User: The OCT domain of the GTPase Obg from Lacticaseibacillus casei has a site where greasy side chains on a helix and neighbouring strands lie among charged ones, mostly acidic. How can an antibody Fv suit both chemistries?

Target: YKYQPEPALKVTRDSDGTFVLTGDKIERAFKMANLDHEDGAMRFARQLRSMGVDDALRDAGAESGDLVAIDDFTFEFVE

Starting Fv: VH: EVQLVESGAEVKKPGSSVKVSCKASGDSFSDYEFSWVRQAPGQGLEWMGGIIPIRGTANYAQKFQGRVTITADESTSTAYMELSSLRSEDTAVYYCARQGGRLLEFFITKFYLAVWGQGTTVTVSS VL: QSALTQPASVSGSLGQSVTISCTGSSSDNRNLVQVSWYQQHPGKAPNLMIYDKNRASGVSNRFSGSKSGNTASLTISGLQAEDEADYYCSSYRGKGDIVFGGGTKLTVL

In silico complex, binder last:
Amino acid sequence: YKYQPEPALKVTRDSDGTFVLTGDKIERAFKMANLDHEDGAMRFARQLRSMGVDDALRDAGAESGDLVAIDDFTFEFVE
Amino acid sequence: EVQLVESGAEVKKPGSSVKVSCKASGDSFSDYEFSWVRQAPGQGLEWMGGIIPIRGTANYAQKFQGRVTITADESTSTAYMELSSLRSEDTAVYYCARQGGRLLEFFITKFYLAVWGQGTTVTVSS
Amino acid sequence: QSALTQPASVSGSLGQSVTISCTGSSSDNRNLVQVSWYQQHPGKAPNLMIYDKNRASGVSNRFSGSKSGNTASLTISGLQAEDEADYYCSSYRGKGDIVFGGGTKLTVL
């Protein structure tokens, strides 16, 4: 048996300069999130931090105020 | 519910500065973004800048960079906007406004201005 | 110059529908992010009506928002006299850069 796990997190930039997050784990977390409620949005934010999303954004050059997208969802990165 | 109450009208001379206050009453101040938006007579809305009080760092529209200072005082739940080197073109109503959602860990998801102050008229006359 | 283009004015008769457009500037070639619509009556502060496709609390279901590509639209159905006001769109471009349209005066005939 050899199985390569799918990437949990990948950070790229689109033509607008928005940071784009992809990867199986993060896309699944997004699909399960209840972003209409503040508790759900807070849980999602904690999930992203536990996955190292904030560190990955910094490593990719993101600064406070930069837009970040997961699928069709956009948020602002805040240091 | 939160309400934003701004300081009273001001008449200023060219070259001076004005500082407008915006007191939030109700809950939650520190982890929401507060913006300043102005409107000259007969003109549209123009964003000037904003601040998230708990972070303390303001962002400014490029047009106002160097002339505007935005601050916040968490102990009084009050945001401030100071505009220096006033000109007659700065005659306007100055609004403060709060975003609809609060800071969630390291991101904000709601960028719309949900609550507005009543506006402060600043007249710059020579 | 505004980075979001709105018609200067629109008009409609009582009971009819109108649509106000908001188009991003071709110079920055950006998609609109989280478009919002504000209503402003003379002498009063702006009031949030629509954020993305959602109505703000207390806003009549006669108001709806939509977006396609680089153009957002506010549609007001069943026009009433109280709808006569200025309407502004806004979009967010990150780093605190909130952009307003130039505004549209709605006249109810």

Model: We can compare each mutant with the parent, the best design so far. The structures and the effects of each replacement are computed predictions, not measurements. Binder residues are marked VH or VL and numbered sequentially along each chain; unmarked residues are the target's.

User: Is the binder improved by VH T109S + VL N29I?

Model: It appears so, and this mutant becomes the parent. VH Ser109, in CDR-H3, rests against Phe73 as threonine does. VL Ile29, in CDR-L1, gives up a faint contact with Asp16, while neighbouring VL Arg30 gains a salt bridge to Asp16 and a hydrogen bond to Thr18. That may explain the gain, but neither replacement can be credited alone.

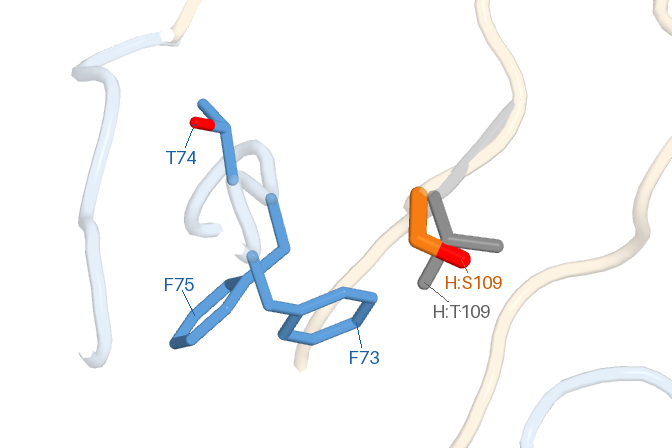
VH T109S beside Phe73, Thr74 and Phe75, with the old side chain gray, the new one orange and target residues blue. These views use one predicted model apiece and draw its polar contacts as dashes; some don't hold up in repeat predictions, and the text doesn't count them.

User: What consequence does VH F111L + VL G96S have?

Model: Predicted binding becomes stronger, so both are carried forward. VH Leu111 keeps the phenylalanine's contact with Glu76 but loses Phe75, and VL Ser96, in CDR-L3, makes no steady contact here. VL Gln34 gains a hydrogen bond to the Thr74 backbone, so the loops may settle better.

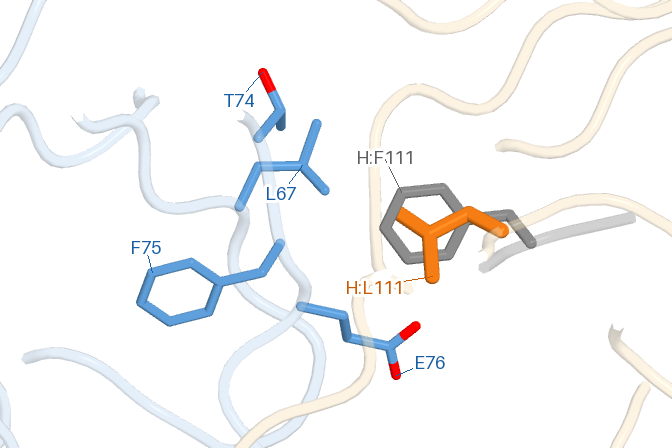
VH F111L near Leu67, Phe75 and Glu76.

User: Is VH Q99R likely to hurt the interaction?

Model: No, it is predicted to help, and it joins the parent. Glutamine only grazes Glu76, whereas VH Arg99 forms a salt bridge with it. A long, positive side chain seems well matched to this acidic strand position.

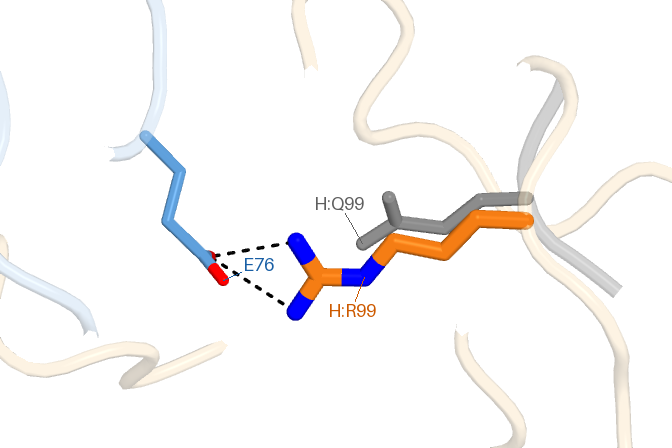
VH Q99R beside Glu76.

User: Does VH L104F + VH E105S improve the binder?

Model: It appears not; predicted binding worsens. VH Phe104 keeps the leucine's contacts with helix residues Ala41 and Met42 and adds Glu38. VH Ser105 hydrogen-bonds to Arg49 but lacks the glutamate's salt bridges to Arg46 and Arg49. Lost charge pairing is a plausible cause, though the bulkier ring may contribute.

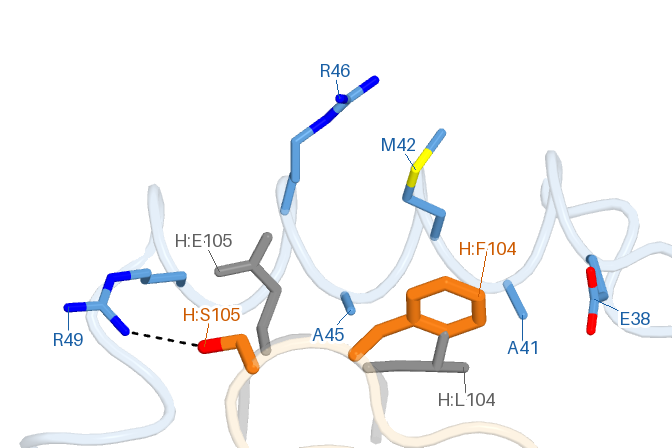
VH L104F + VH E105S near Ala41, Met42, Arg46 and Arg49.

User: What does VH F106G + VH F107I do?

Model: Modelled binding becomes weaker. VH Phe106 nestles among Leu48, Arg49, Val53, Asp54, Phe75 and Phe77; glycine keeps only the backbone hydrogen bond with Val78. VH Ile107 still touches Ala45 and Phe75. Emptying a largely hydrophobic pocket probably costs, but this pair cannot apportion the loss.

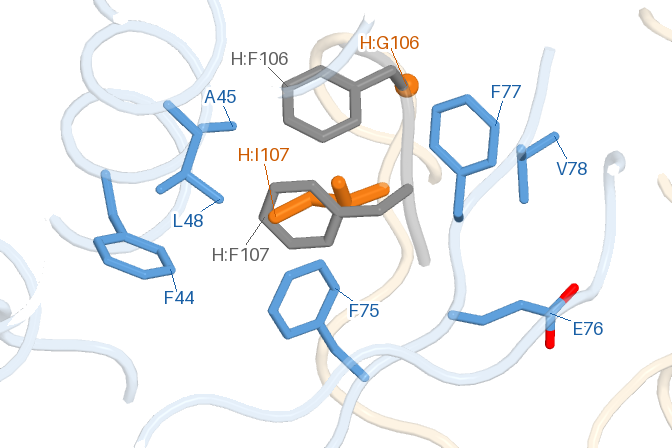
VH F106G + VH F107I among Ala45, Leu48, Phe75 and Phe77.

User: Would VH R55Y + VL Q34F hurt?

Model: Yes, it likely does. VH Tyr55, in CDR-H2, lies against Val78 as arginine does. VL Phe34 trades a hydrogen bond to the Thr74 backbone for packing against Leu67 and Thr74, and VH Ile52 and VH Ile108 lose touch with Val78. Either replacement could be responsible.

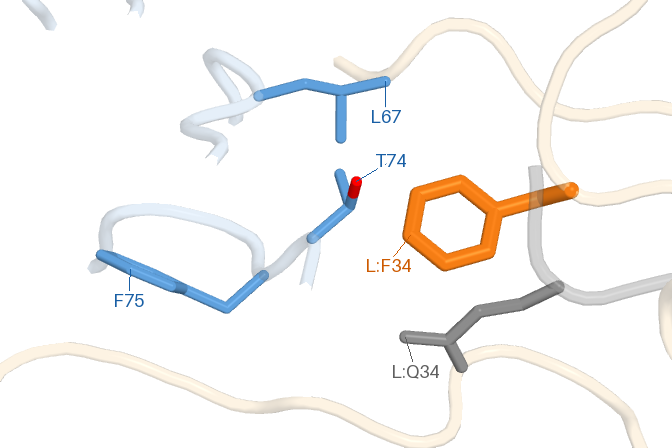
VL Q34F near Leu67, Thr74 and Phe75.

User: Is VH L104Y an improvement?

Model: Apparently not; computed binding worsens. Tyrosine retains the contacts with Ala41 and Met42 and hydrogen-bonds to Glu38, but two salt bridges disappear: VH Arg102 with Glu38, and VH Glu105 with Arg46. An aromatic ring may fit this helix less well than leucine, consistent with the earlier phenylalanine mutant.

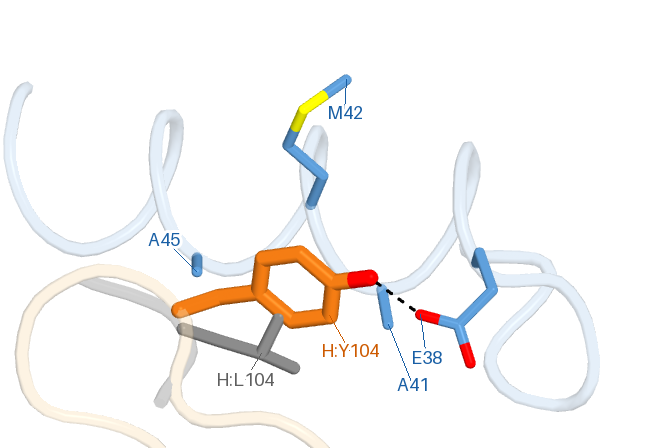
VH L104Y beside Glu38, Ala41 and Met42.

User: How does VH L103K + VL I29H affect binding?

Model: It is predicted to weaken. VH Lys103 stays against Val78 and adds a hydrogen bond to the Glu79 backbone, while VL His29 newly reaches Asp14 and Ser15. However, VH Leu104 loses Met42 and VH Glu105 loses some helix contacts, which may outweigh those additions.

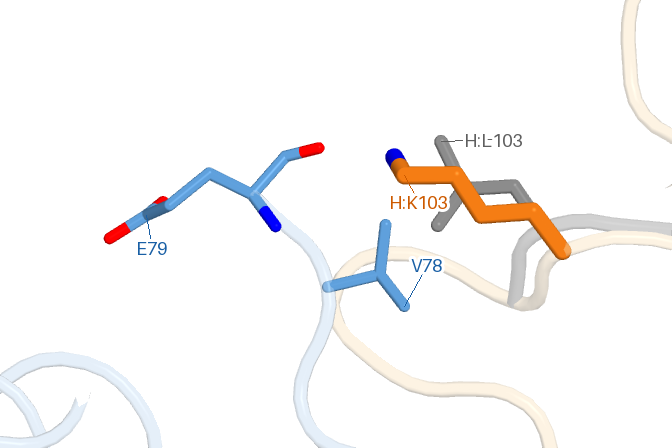
VH L103K beside Val78 and Glu79.

User: Is VH F107I alone likely to hurt?

Model: No, the predicted interaction stays about the same, and the parent is kept. Isoleucine holds Ala45 and Phe75 and exchanges Phe73 for Leu48, so a nonaromatic hydrophobe seems sufficient. This points to VH F106G as the costly half of the earlier pair.

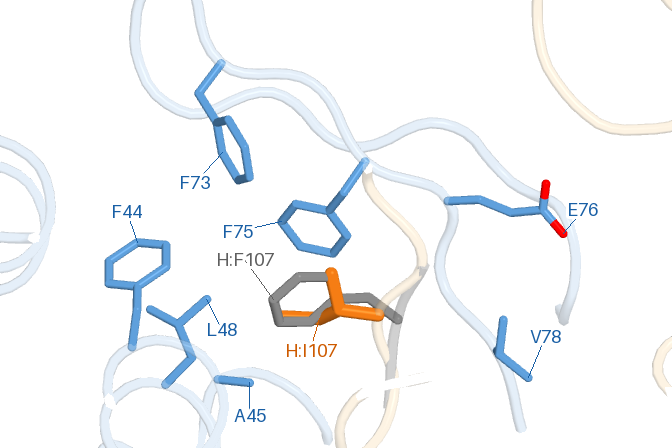
VH F107I among Ala45, Leu48, Phe73 and Phe75.

User: Is the binder improved by VH R55Y + VH R102P?

Model: It appears not; the prediction hardly changes. VH Tyr55 keeps the Val78 contact, and VH Pro102 still touches Glu38 without the arginine's salt bridge. That bridge looks dispensable, at least in this combination.

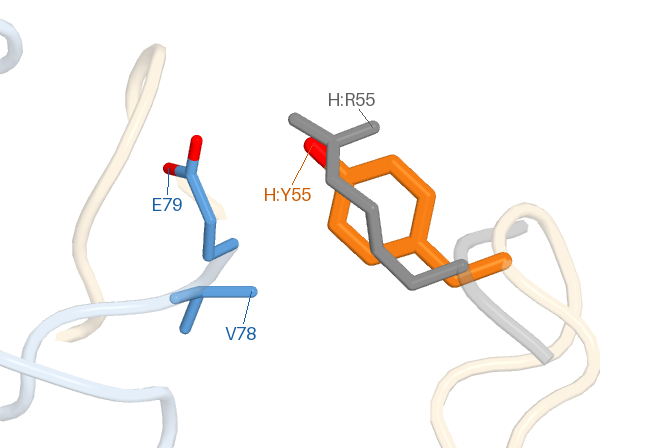
VH R55Y beside Val78 and Glu79.

User: What follows from VL I29N + VL S96G?

Model: Predicted binding is essentially unchanged. Both restore starting residues: VL Asn29 brushes Asp16, and VL Gly96 loses a backbone hydrogen bond that serine makes with Gly65 in the current parent. Neither position seems to carry much of the interface.

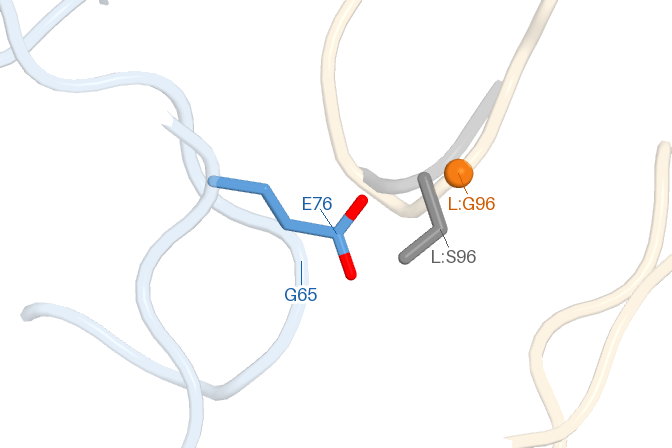
VL S96G near Gly65 and Glu76.

User: Would VH E105Y + VL K95N harm the interaction?

Model: Yes, it is expected to. VH Tyr105 lies along the helix but cannot form salt bridges with Arg46 and Arg49. VL Asn95 keeps the backbone bond with Gly65 but loses the lysine's bridges to Glu63 and Asp66. Charge pairing goes at two places at once, so their shares are unclear.

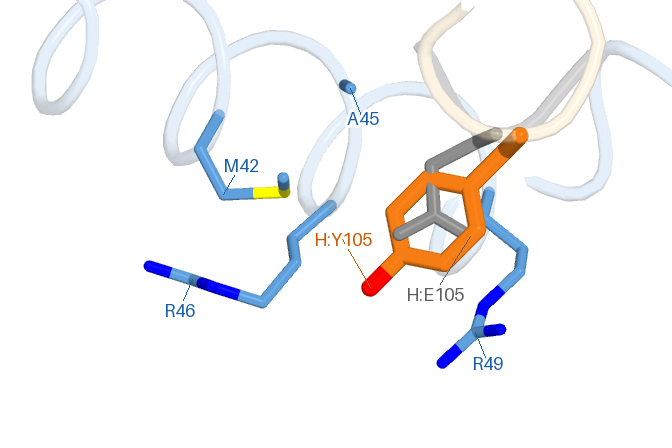
VH E105Y beside Met42, Ala45, Arg46 and Arg49.

User: Does VH L111S improve matters?

Model: It appears not; predicted binding worsens slightly. Leucine only skims Leu67 and Glu76, and serine makes no steady contact. The small cost may reflect lost hydrophobic bulk supporting the loop.

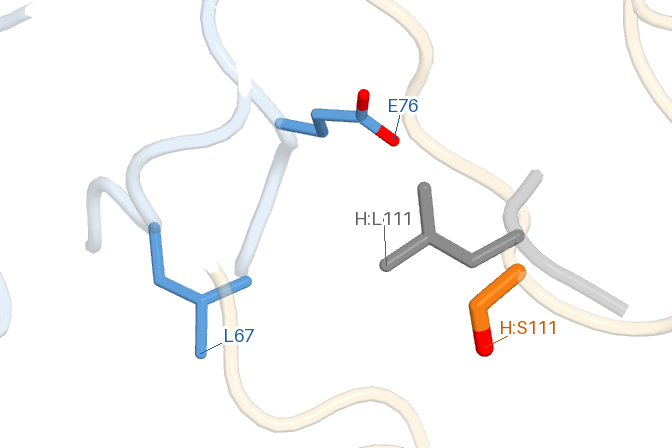
VH L111S near Leu67 and Glu76.

User: What is the consequence of VH E33N + VL I29T?

Model: Little or none, by prediction. VH Asn33, in CDR-H1, removes a negative charge close to Glu76, and VL Thr29 just reaches Asp16. Relieving the repulsion might help, but VL Arg30 loses its salt bridge to Asp16, so the effects may cancel.

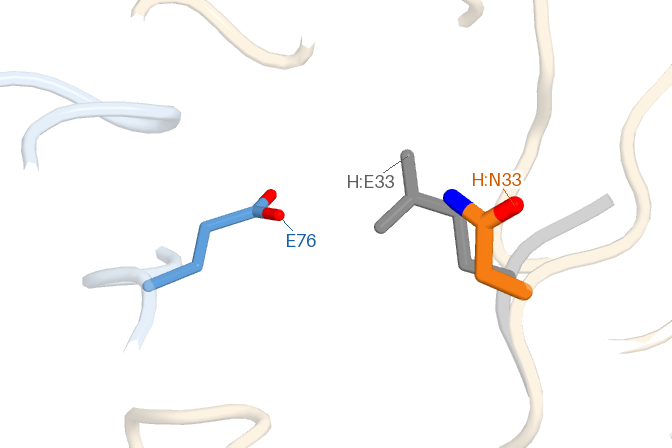
VH E33N near Glu76.

User: Is VH F106G + VL S96G likely to hurt?

Model: Yes, weaker binding is predicted. VH Gly106 again keeps only its backbone bond with Val78, and VL Gly96 loses the bond with Gly65. VH Phe107 shifts toward Leu48, Val53 and Phe77, apparently without making up for the missing ring. Since VL S96G is tolerated in another pair, the vacated pocket is the likelier cause.

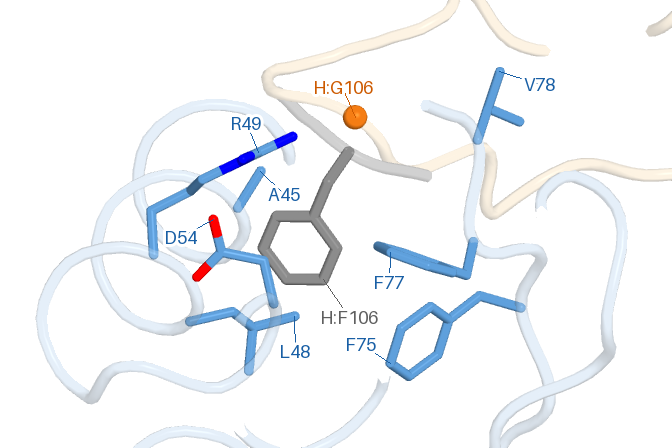
VH F106G among Leu48, Arg49, Asp54, Phe75 and Phe77.

User: Is the binder improved by VH R55Y alone?

Model: It appears not; modelled binding worsens. Both side chains touch Val78, though elsewhere VL Arg30 loses its hold on Asp16. The local contacts explain neither the loss nor why this replacement is tolerated alongside VH R102P.

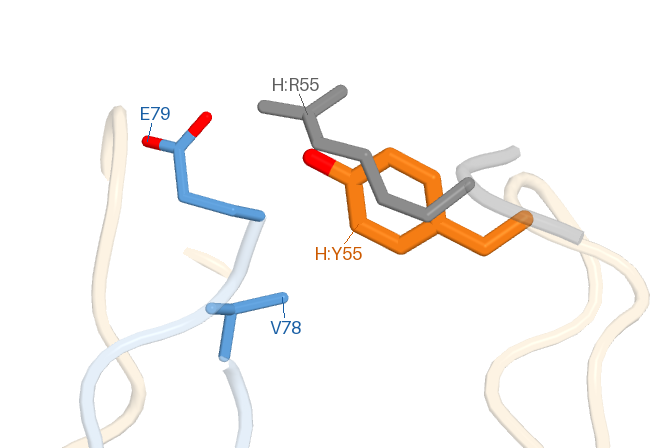
VH R55Y near Val78 and Glu79.

User: What does VL R30T + VL K95W do to binding?

Model: It is predicted to stay about level. VL Thr30 swaps the Asp16 salt bridge for hydrogen bonds to Ser15 and Asp16. VL Trp95 leaves Glu63, Gly65 and Asp66 to lie against Arg13 and Gly17 and bond with the Asp16 backbone. These new contacts may offset the lost charge pairs.

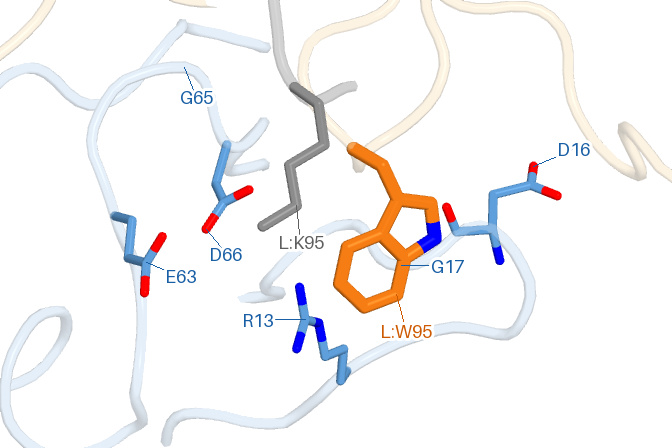
VL K95W near Arg13, Asp16, Gly17, Glu63 and Asp66.

User: Would VH E33Y + VL R30S hurt?

Model: Yes, it likely does. VH Tyr33 removes the like charge near Glu76 but gains no steady contact, and VL Ser30 reduces the Asp16 salt bridge to a glancing touch. Either the poorly replaced bridge or the tyrosine's bulk could be responsible.

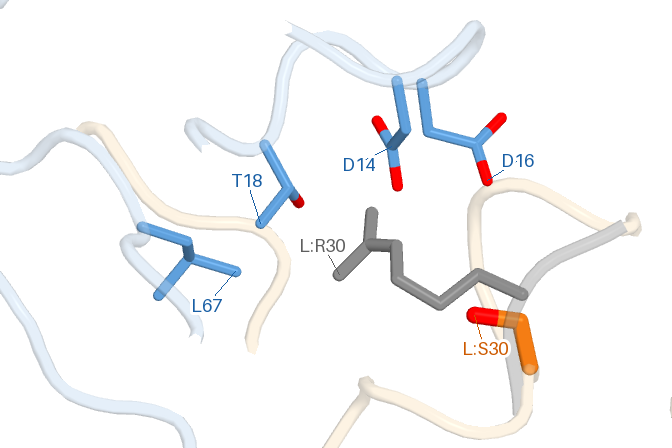
VL R30S near Asp14, Asp16 and Thr18.

User: Which design is best overall?

Model: The parent carrying VH Q99R + VH T109S + VH F111L + VL N29I + VL G96S. Its predicted binding is far better than the starting design's, and its interface is confidently modelled.

Sequence: VH: EVQLVESGAEVKKPGSSVKVSCKASGDSFSDYEFSWVRQAPGQGLEWMGGIIPIRGTANYAQKFQGRVTITADESTSTAYMELSSLRSEDTAVYYCARRGGRLLEFFISKLYLAVWGQGTTVTVSS VL: QSALTQPASVSGSLGQSVTISCTGSSSDIRNLVQVSWYQQHPGKAPNLMIYDKNRASGVSNRFSGSKSGNTASLTISGLQAEDEADYYCSSYRGKSDIVFGGGTKLTVL

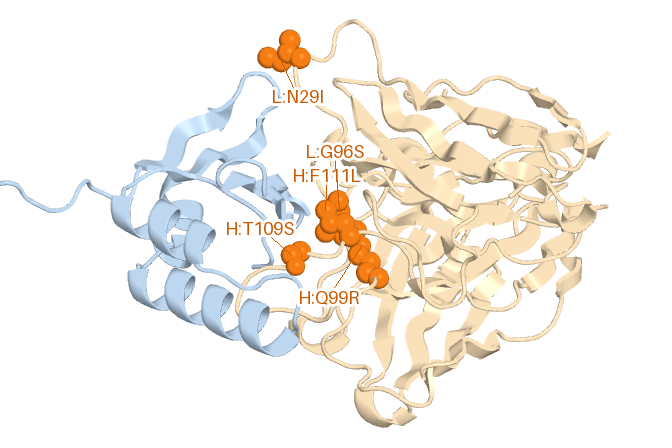
The whole complex, with the target pale blue, the binder pale orange and side chains that differ from the start as orange spheres.

User: So what does this target want from a binder?

Model: The predictions favor a hydrophobic CDR-H3 core flanked by matching charges. VH Phe106 fills the pocket between helix and strand, VH position 107 takes phenylalanine or isoleucine, and VH Leu104 suits the helix face. Backbone hydrogen bonds from VH Phe106 and VH Ile108 pair the loop with Val78 and Glu76. Around that core, they favor positive VH Arg99 against Glu76, the only gain traced to a single replacement, and negative VH Glu105 against Arg46 and Arg49. VL Arg30 and VL Lys95 meet acidic patches, but seem replaceable when other contacts form.

The predictions argue against glycine at VH 106, aromatic rings at VH 104 and removing the charge at VH 105, although much of that evidence comes from paired replacements. Tyrosine at VH 55 on its own is also disfavored, as, slightly, is serine at VH 111.